# Redesigning a minibinder against Shewanella nuclear transport factor 2

A lone tryptophan, set in a loop just ahead of a glycine and a proline, marks the binding site on nuclear transport factor 2 from Shewanella. The starting design, a helical minibinder of 92 residues, meets this surface with its second and fourth helices.

Target sequence: MISEQFGLGVVSSYIEFLNTGNFEGIASLYSKNAIVEDPIGSDKIVGRTAIRDFYRQAVLGVHQVNQLGQVRVANNEIAFPFEVILANDPTLTISVIDTFKLNDEGEIDTMRAFWGPGNVTSL

Starting binder sequence: SRERIRRAVADFLRENGLAGGFTAEDLRSFASNGPDLEDLERAGRSFSEFAAEFLSDESVPPEERRAAERIFAVYIQLFRWLLAFVRQAQRR

In silico complex, binder last:
């Protein structure tokens, strides 16, 4: 049974791992056959091995990840807003909403990242 | 320094028909009215080669090399994202 507190912990770990470059930690949050779609409309990344490789590259480009609002936990699903500040330009930011669907073991089975060109900003 | 690295990327992008770099406006513009997929794919592959050559230069100080690795990783990902956005726009 997935509690709200457990779901909040998944998000907290995800953000901490992004901020510390811990792609192995991120991969461990996912189920063996999980699916990632990031951004929406891109080719799906299937399986923990491919997901680990995806995040290994992604964390290199992260300067900072900040949660932007409340985490929503409902049933076995999570949605939360956050931003990624890119390493190449500290003013270049992507605003994202992630959703997770968890399995009964509390692992992420599906991750979808909602963002597009209009969510990229420079300040 | 980060400024030297940014200038090297800017020079690469200019030499490959992508003058101005990848600002937020560029990402939005390219997704709607950008270059064709073949040109973008070629530019992305050429960038990967440029990055590898830069990082293989042993005269680059270790601190500058580490900074370059992070910045180059972002640009490689930006090419991936841009290709995805252009591909999606062409399906519509």
């Amino acid at each position: 049974m997935i509690s709200e507190q457990f779901g909040l912990g998944v998000v907290s770990s995800y953000i901490e791992f992004l901020n510390t470059g811990n792609f192995e930690g991120i991969a461990s949050l996912y189920s063996k056959n999980a699916i990632v779609e990031d951004p929406i409309g891109s080719d799906k990344i299937v399986g923990r091995t491919a997901i680990r490789d995806f995040y290994r590259q992604a964390v290199l480009g992260v300067h900072q990840v900040n949660q932007l609002g409340q985490v929503r936990v409902a049933n076995n699903e999570i949605a939360f807003p956050f931003e990624v500040i890119l390493a190449n330009d500290p003013t270049l930011t992507i605003s994202v909403i992630d959703t997770f669907k968890l399995n009964d073991e509390g692992e992420i089975d599906t991750m979808r990242a909602f963002w597009g060109p209009g969510n990229v900003t420079s300040l | 320094s980060r400024e030297r690295i940014r200038r090297a990327v800017a020079d690469f992008l200019r030499e490959n028909g992508l003058a101005g770099g990848f600002t937020a406006e560029d990402l939005r513009s390219f997704a709607s009215n950008g270059p064709d997929l073949e040109d973008l794919e070629r530019a992305g592959r050429s960038f990967s080669e440029f990055a590898a050559e830069f990082l293989s230069d042993e005269s680059v100080p270790p601190e500058e090399r580490r900074a370059a690795e992070r910045i180059f990783a972002v640009y490689i990902q930006l090419f991936r994202w841009l290709l995805a956005f252009v591909r999606q726009a062409q399906r519509r």

On binder helix 4, W81 and F85 lie against that tryptophan, target W115, while V74 rests on target G61 and L86 through N88. Helix 2 covers target P117, V120 and T121. Every structure here is computed, and every gain, loss or tie is an estimate rather than a measurement. Each round makes substitutions in the binder and compares the result with the reference, the best design so far.

Round 1. R2K+R70Y+R80A is predicted to come out far behind the reference. In helix 4, the original R70 and R80 donate hydrogen bonds to the backbone of target V62 and D38, respectively, while R2 in helix 1 only grazes target A87. The variant cannot be placed reliably on the target. Losing those bonds may contribute, but no single substitution can be blamed.

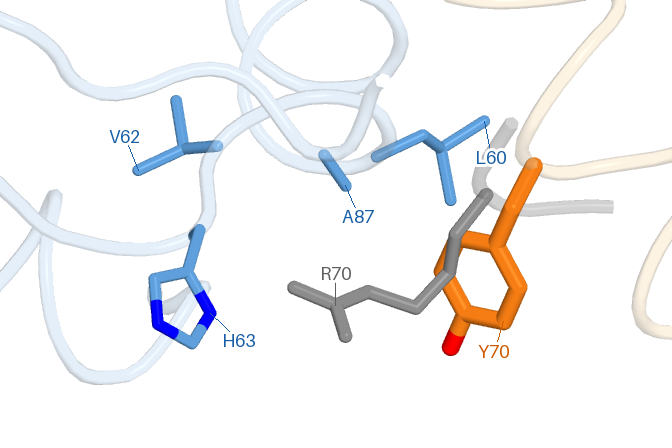
R70Y is shown near target L60, V62, H63 and A87, with the old side chain gray, the new one orange and target residues blue. These views use one predicted model apiece and draw its polar contacts as dashes; only those that persist from model to model count as bonds in the text.

Round 2. Consider Y75L, which worsens predicted binding. The tyrosine in helix 4 just brushes target N88, and leucine makes no lasting contact. Elsewhere, binder R70 loses its bond to target V62 and binder R80 gains packing on target F54, suggesting that the tyrosine helps position the helix.

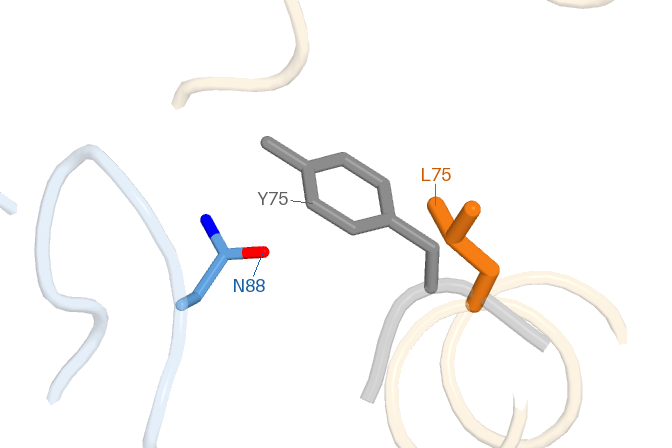
Y75L is shown beside target N88.

Round 3. With R6A+L27R+A31K, predicted binding drops sharply. In the reference, L27 of helix 2 rests on target V120, A31 skims target P117, and R6 of helix 1 skims target N88 and D89. The variant has no dependable pose. Long, charged side chains plausibly suit the nonpolar valine and proline poorly, though the substitutions are not tested separately.

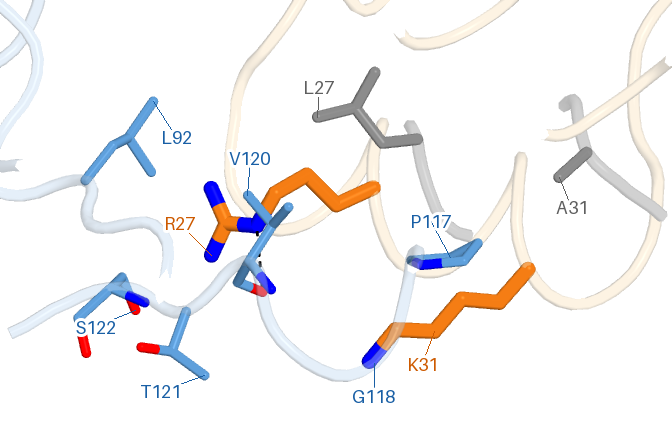
L27R+A31K is shown with target L92, P117, G118, V120, T121 and S122.

Round 4. The predicted affinity of R6Q+F22N+R91E is essentially unaltered. In a binder loop, N22 trades a faint contact with target L92 for a hydrogen bond to the D89 backbone and packing on P90. Binder Q6 only grazes the target, and E91 makes no steady contact. The new bond may simply repay the cost of taking polar groups out of water.

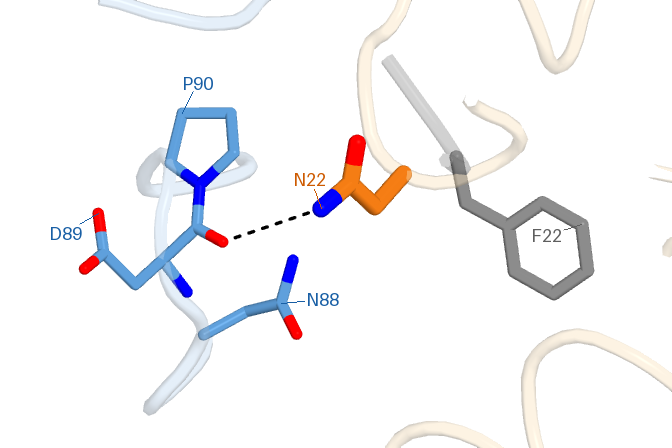
F22N is shown with target N88, D89 and P90.

Round 5. The R6Y variant, modelled with the target, seems no different as a binder. Tyrosine lies against target D89 and bonds to its backbone, where arginine made only glancing contact. An extra contact at the rim need not bring a gain.

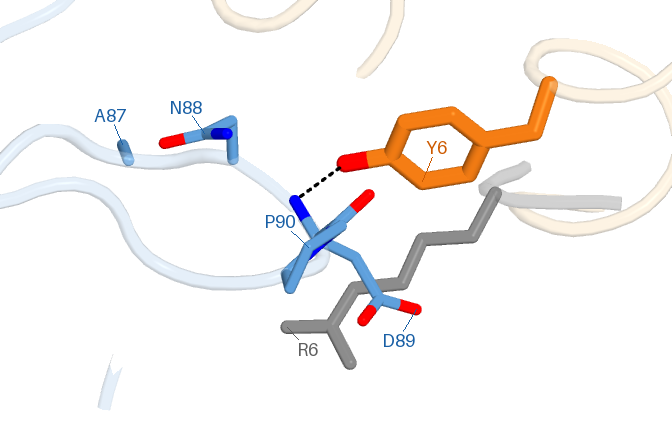
R6Y is shown with target A87, N88, D89 and P90.

Round 6. If R28K is tested, it is expected to finish level with the reference. Lysine in helix 2 keeps the positive charge and the packing on target P117 but loses the hydrogen bond to the V120 backbone. That bond therefore appears dispensable.

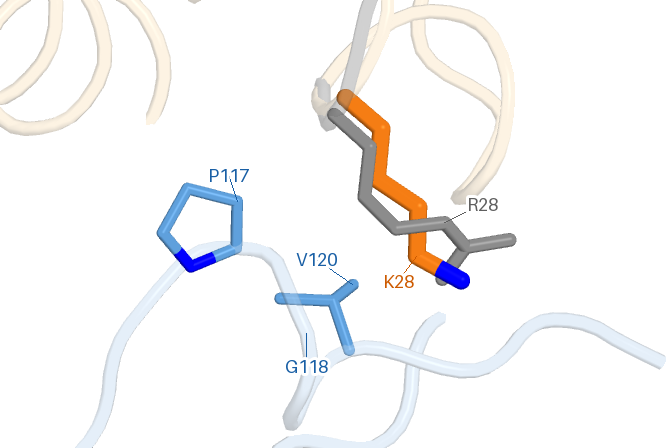
R28K is shown with target P117, G118 and V120.

Round 7. Consider R6F, which leaves predicted binding about where it was. The ring settles against target N88 and D89 more closely than arginine does. As with tyrosine, covering these polar loop residues seems to offer little hydrophobic reward.

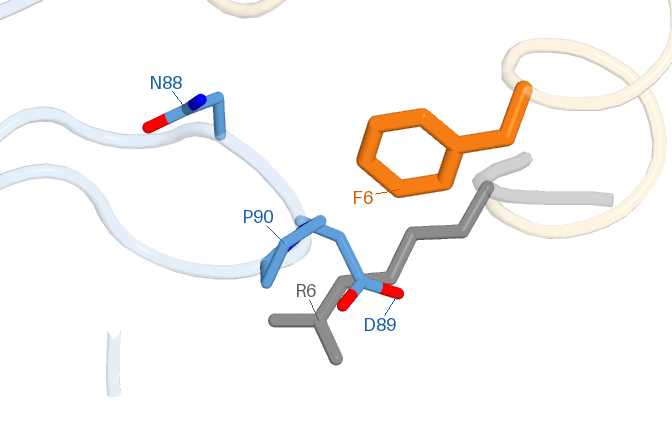
R6F is shown with target N88, D89 and P90.

Round 8. With F22L+R70L+L78M, computed binding stays put. Binder L70 gives up the arginine's contacts with target V62 and A87 and leans on L60. Binder M78 reaches target L92, which position 22 still only brushes. Either the R70 hydrogen bond is not essential or the new nonpolar packing offsets its loss.

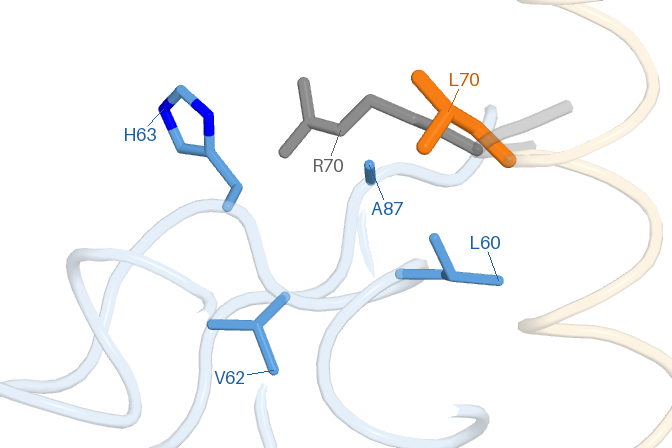
R70L is shown with target L60, V62, H63 and A87.

Round 9. The predicted affinity of R6H+I71T+L78N is severely compromised. The original residues all touch target N88 lightly, and the variant yields no trustworthy pose to compare. Position 6 tolerates other changes, so suspicion falls on helix 4, where threonine and asparagine are more polar and less favorable to a helix than the residues they replace.

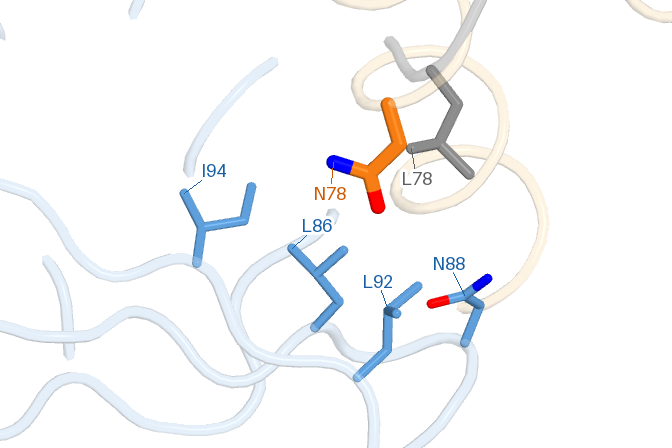
L78N is shown with target L86, N88, L92 and I94, with the variant laid onto the earlier design's pose.

Round 10. The modelled D36S variant seems to bind much as the reference does. Neither aspartate nor serine in this binder loop holds a contact with the target, which probably explains the tie. The starting design is still the reference.

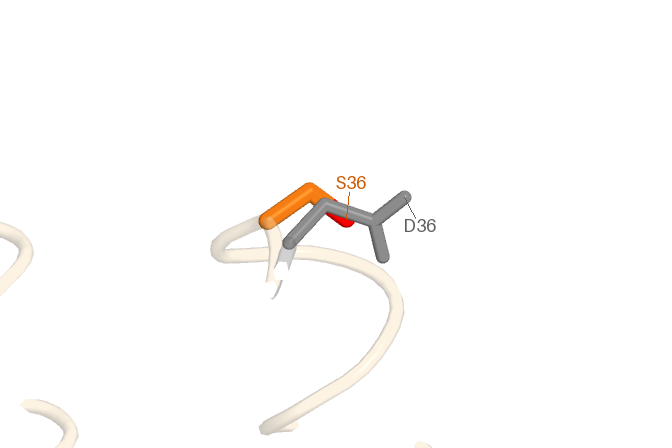
D36S is shown with no target residue close enough to draw.

Round 11. A84F is predicted to come out ahead of the reference. Alanine in helix 4 makes no steady contact, whereas phenylalanine reaches target P39, G41 and S42. A proline ring and the exposed backbone around a glycine offer good surfaces for an aromatic side chain. This apparently outweighs the loss of binder R80's bond to target D38, and of packing by binder W81 on target L86 and binder Q88 on target G41. A84F is carried forward.

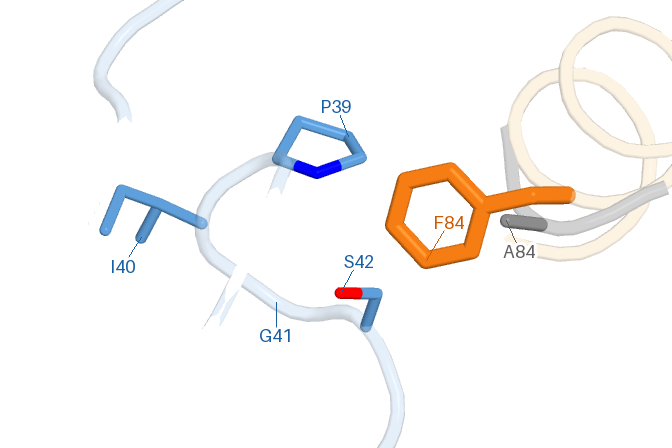
A84F is shown with target P39, I40, G41 and S42.

Round 12. Consider A24L+L27N+I71L, which greatly worsens predicted binding. Binder positions 24 and 27 leave the target strand around V120 for the area around P117, while L71 picks up target N88. The shift suggests that a bulkier residue at 24 or a polar one at 27 unseats helix 2, though their effects cannot be separated.

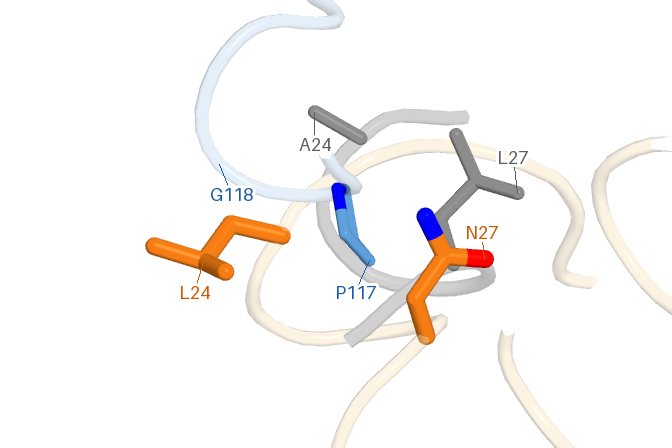
A24L+L27N is shown with target P117 and G118, with the old binder laid onto the new pose.

Round 13. With Q77F+F85W+V86A, predicted binding goes up. In helix 4, Q77 has no lasting contact, but F77 lies against F54, Q57 and A58 on a target helix. Binder W85 keeps the old phenylalanine's contacts with target W115, G116 and P117, though not P39, and position 86 stays off the target. Helix 2 also gains packing on target P117 and G118. Broader aromatic coverage is a plausible cause, but the credit belongs to the set, which joins A84F in the reference.

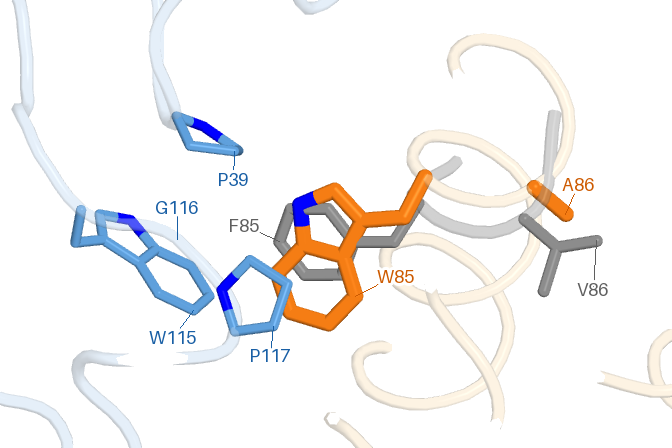
F85W+V86A is shown with target P39, W115, G116 and P117.

Round 14. The predicted affinity of R6K+V74M+Q88T is reduced. Binder K6 forms a salt bridge with target D89, while T88 loses a faint contact with target G41. Binder M74 keeps target L86 and N88 but loses the valine's packing on G61 and A87. A compact side chain may fit better here, and the salt bridge does not rescue the combination.

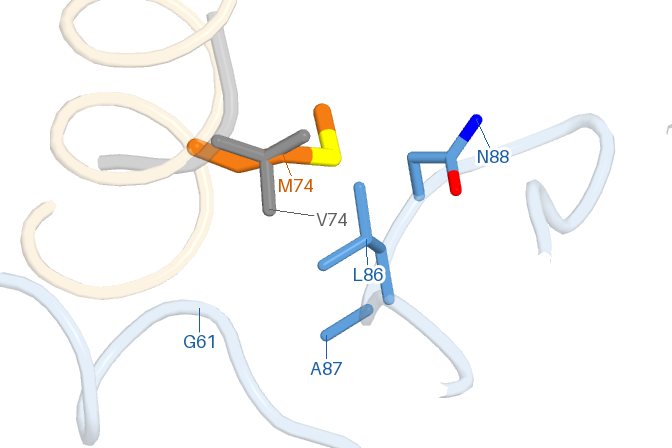
V74M is shown with target G61, L86, A87 and N88.

Round 15. The Y75E variant is modelled as a much weaker binder. Glutamate gains a hydrogen bond to target N88, which tyrosine only skims, but binder A24 loses its backbone bond to target S122. Repulsion from target D89 may add to the penalty. Since leucine also does poorly here and disturbs another contact, the ring probably supports the binder's shape or seating.

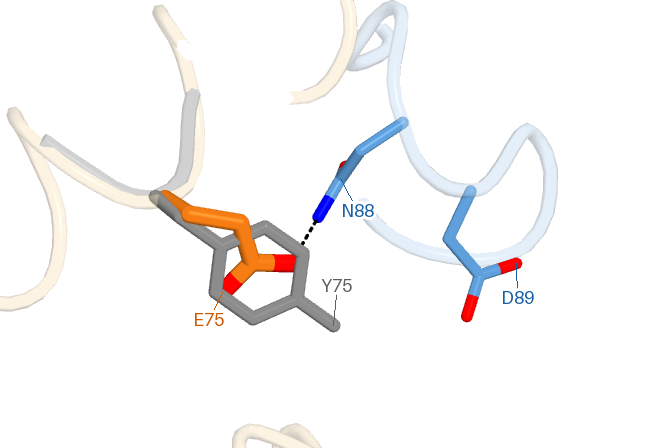
Y75E is shown with target N88 and D89.

Round 16. If S46A is tested, it is expected to draw level with the reference. Neither residue at this helix 3 position engages the target. Binder L27 and I71 lose their packing on target V120 and N88, respectively, at no evident cost. The substitution is not kept.

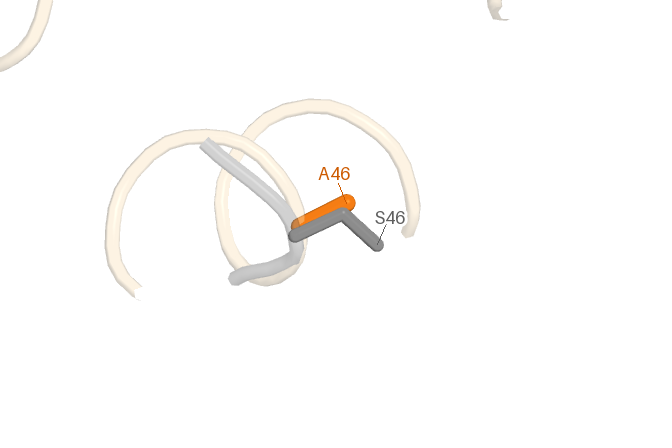
S46A is shown with no target residue near enough to draw.

Round 17. Consider V74H, which weakens predicted binding greatly. Valine fits against target G61, L86, A87 and N88, whereas histidine retains only N88. Binder A24, A31 and R70 also lose contacts, although R6 gains a bond to target N88. The larger, polar ring probably fits badly enough to shift the binder, consistent with the preference for compactness suggested by methionine.

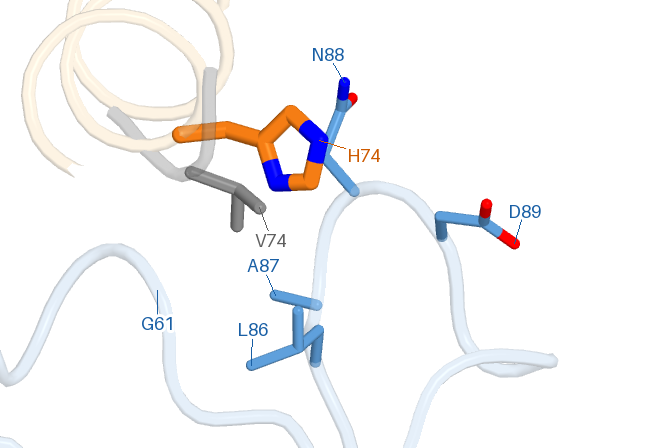
V74H is shown with target G61, L86, A87, N88 and D89.

The best design overall carries Q77F+A84F+F85W+V86A, from rounds 11 and 13. It is predicted to bind far better than the start, and its interface is modelled with confidence.

Final binder sequence: SRERIRRAVADFLRENGLAGGFTAEDLRSFASNGPDLEDLERAGRSFSEFAAEFLSDESVPPEERRAAERIFAVYIFLFRWLLFWARQAQRR

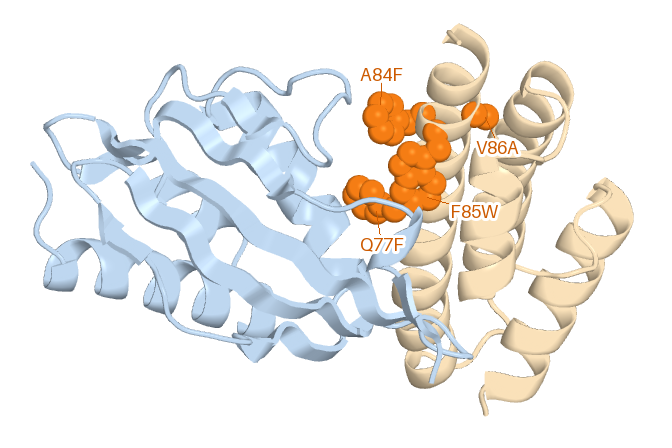
The final complex is shown with the target pale blue, the binder pale orange and the side chains that differ from the start as orange spheres.

Against this target, the predictions favor an aromatic face on binder helix 4: F77 against target F54, Q57 and A58, W81 against I94 and W115, F84 over the P39 loop, and W85 along W115 through P117. Of these, only F84 has its benefit shown in isolation. The same helix does best with a compact valine at 74 and tyrosine retained at 75, and probably with nonpolar residues at 71 and 78. On helix 2, the favored pattern is small residues at 24 and 31, leucine at 27, and arginine or lysine at 28, covering the target from P117 to S122.

The predictions argue against enlarging binder position 74, removing the ring at 75, or putting polar and charged groups in place of the nonpolar contact residues. New hydrogen bonds or salt bridges to target N88 and D89 accompany no computed gain. The improved designs instead put aromatic rings where the binder previously made no steady contact.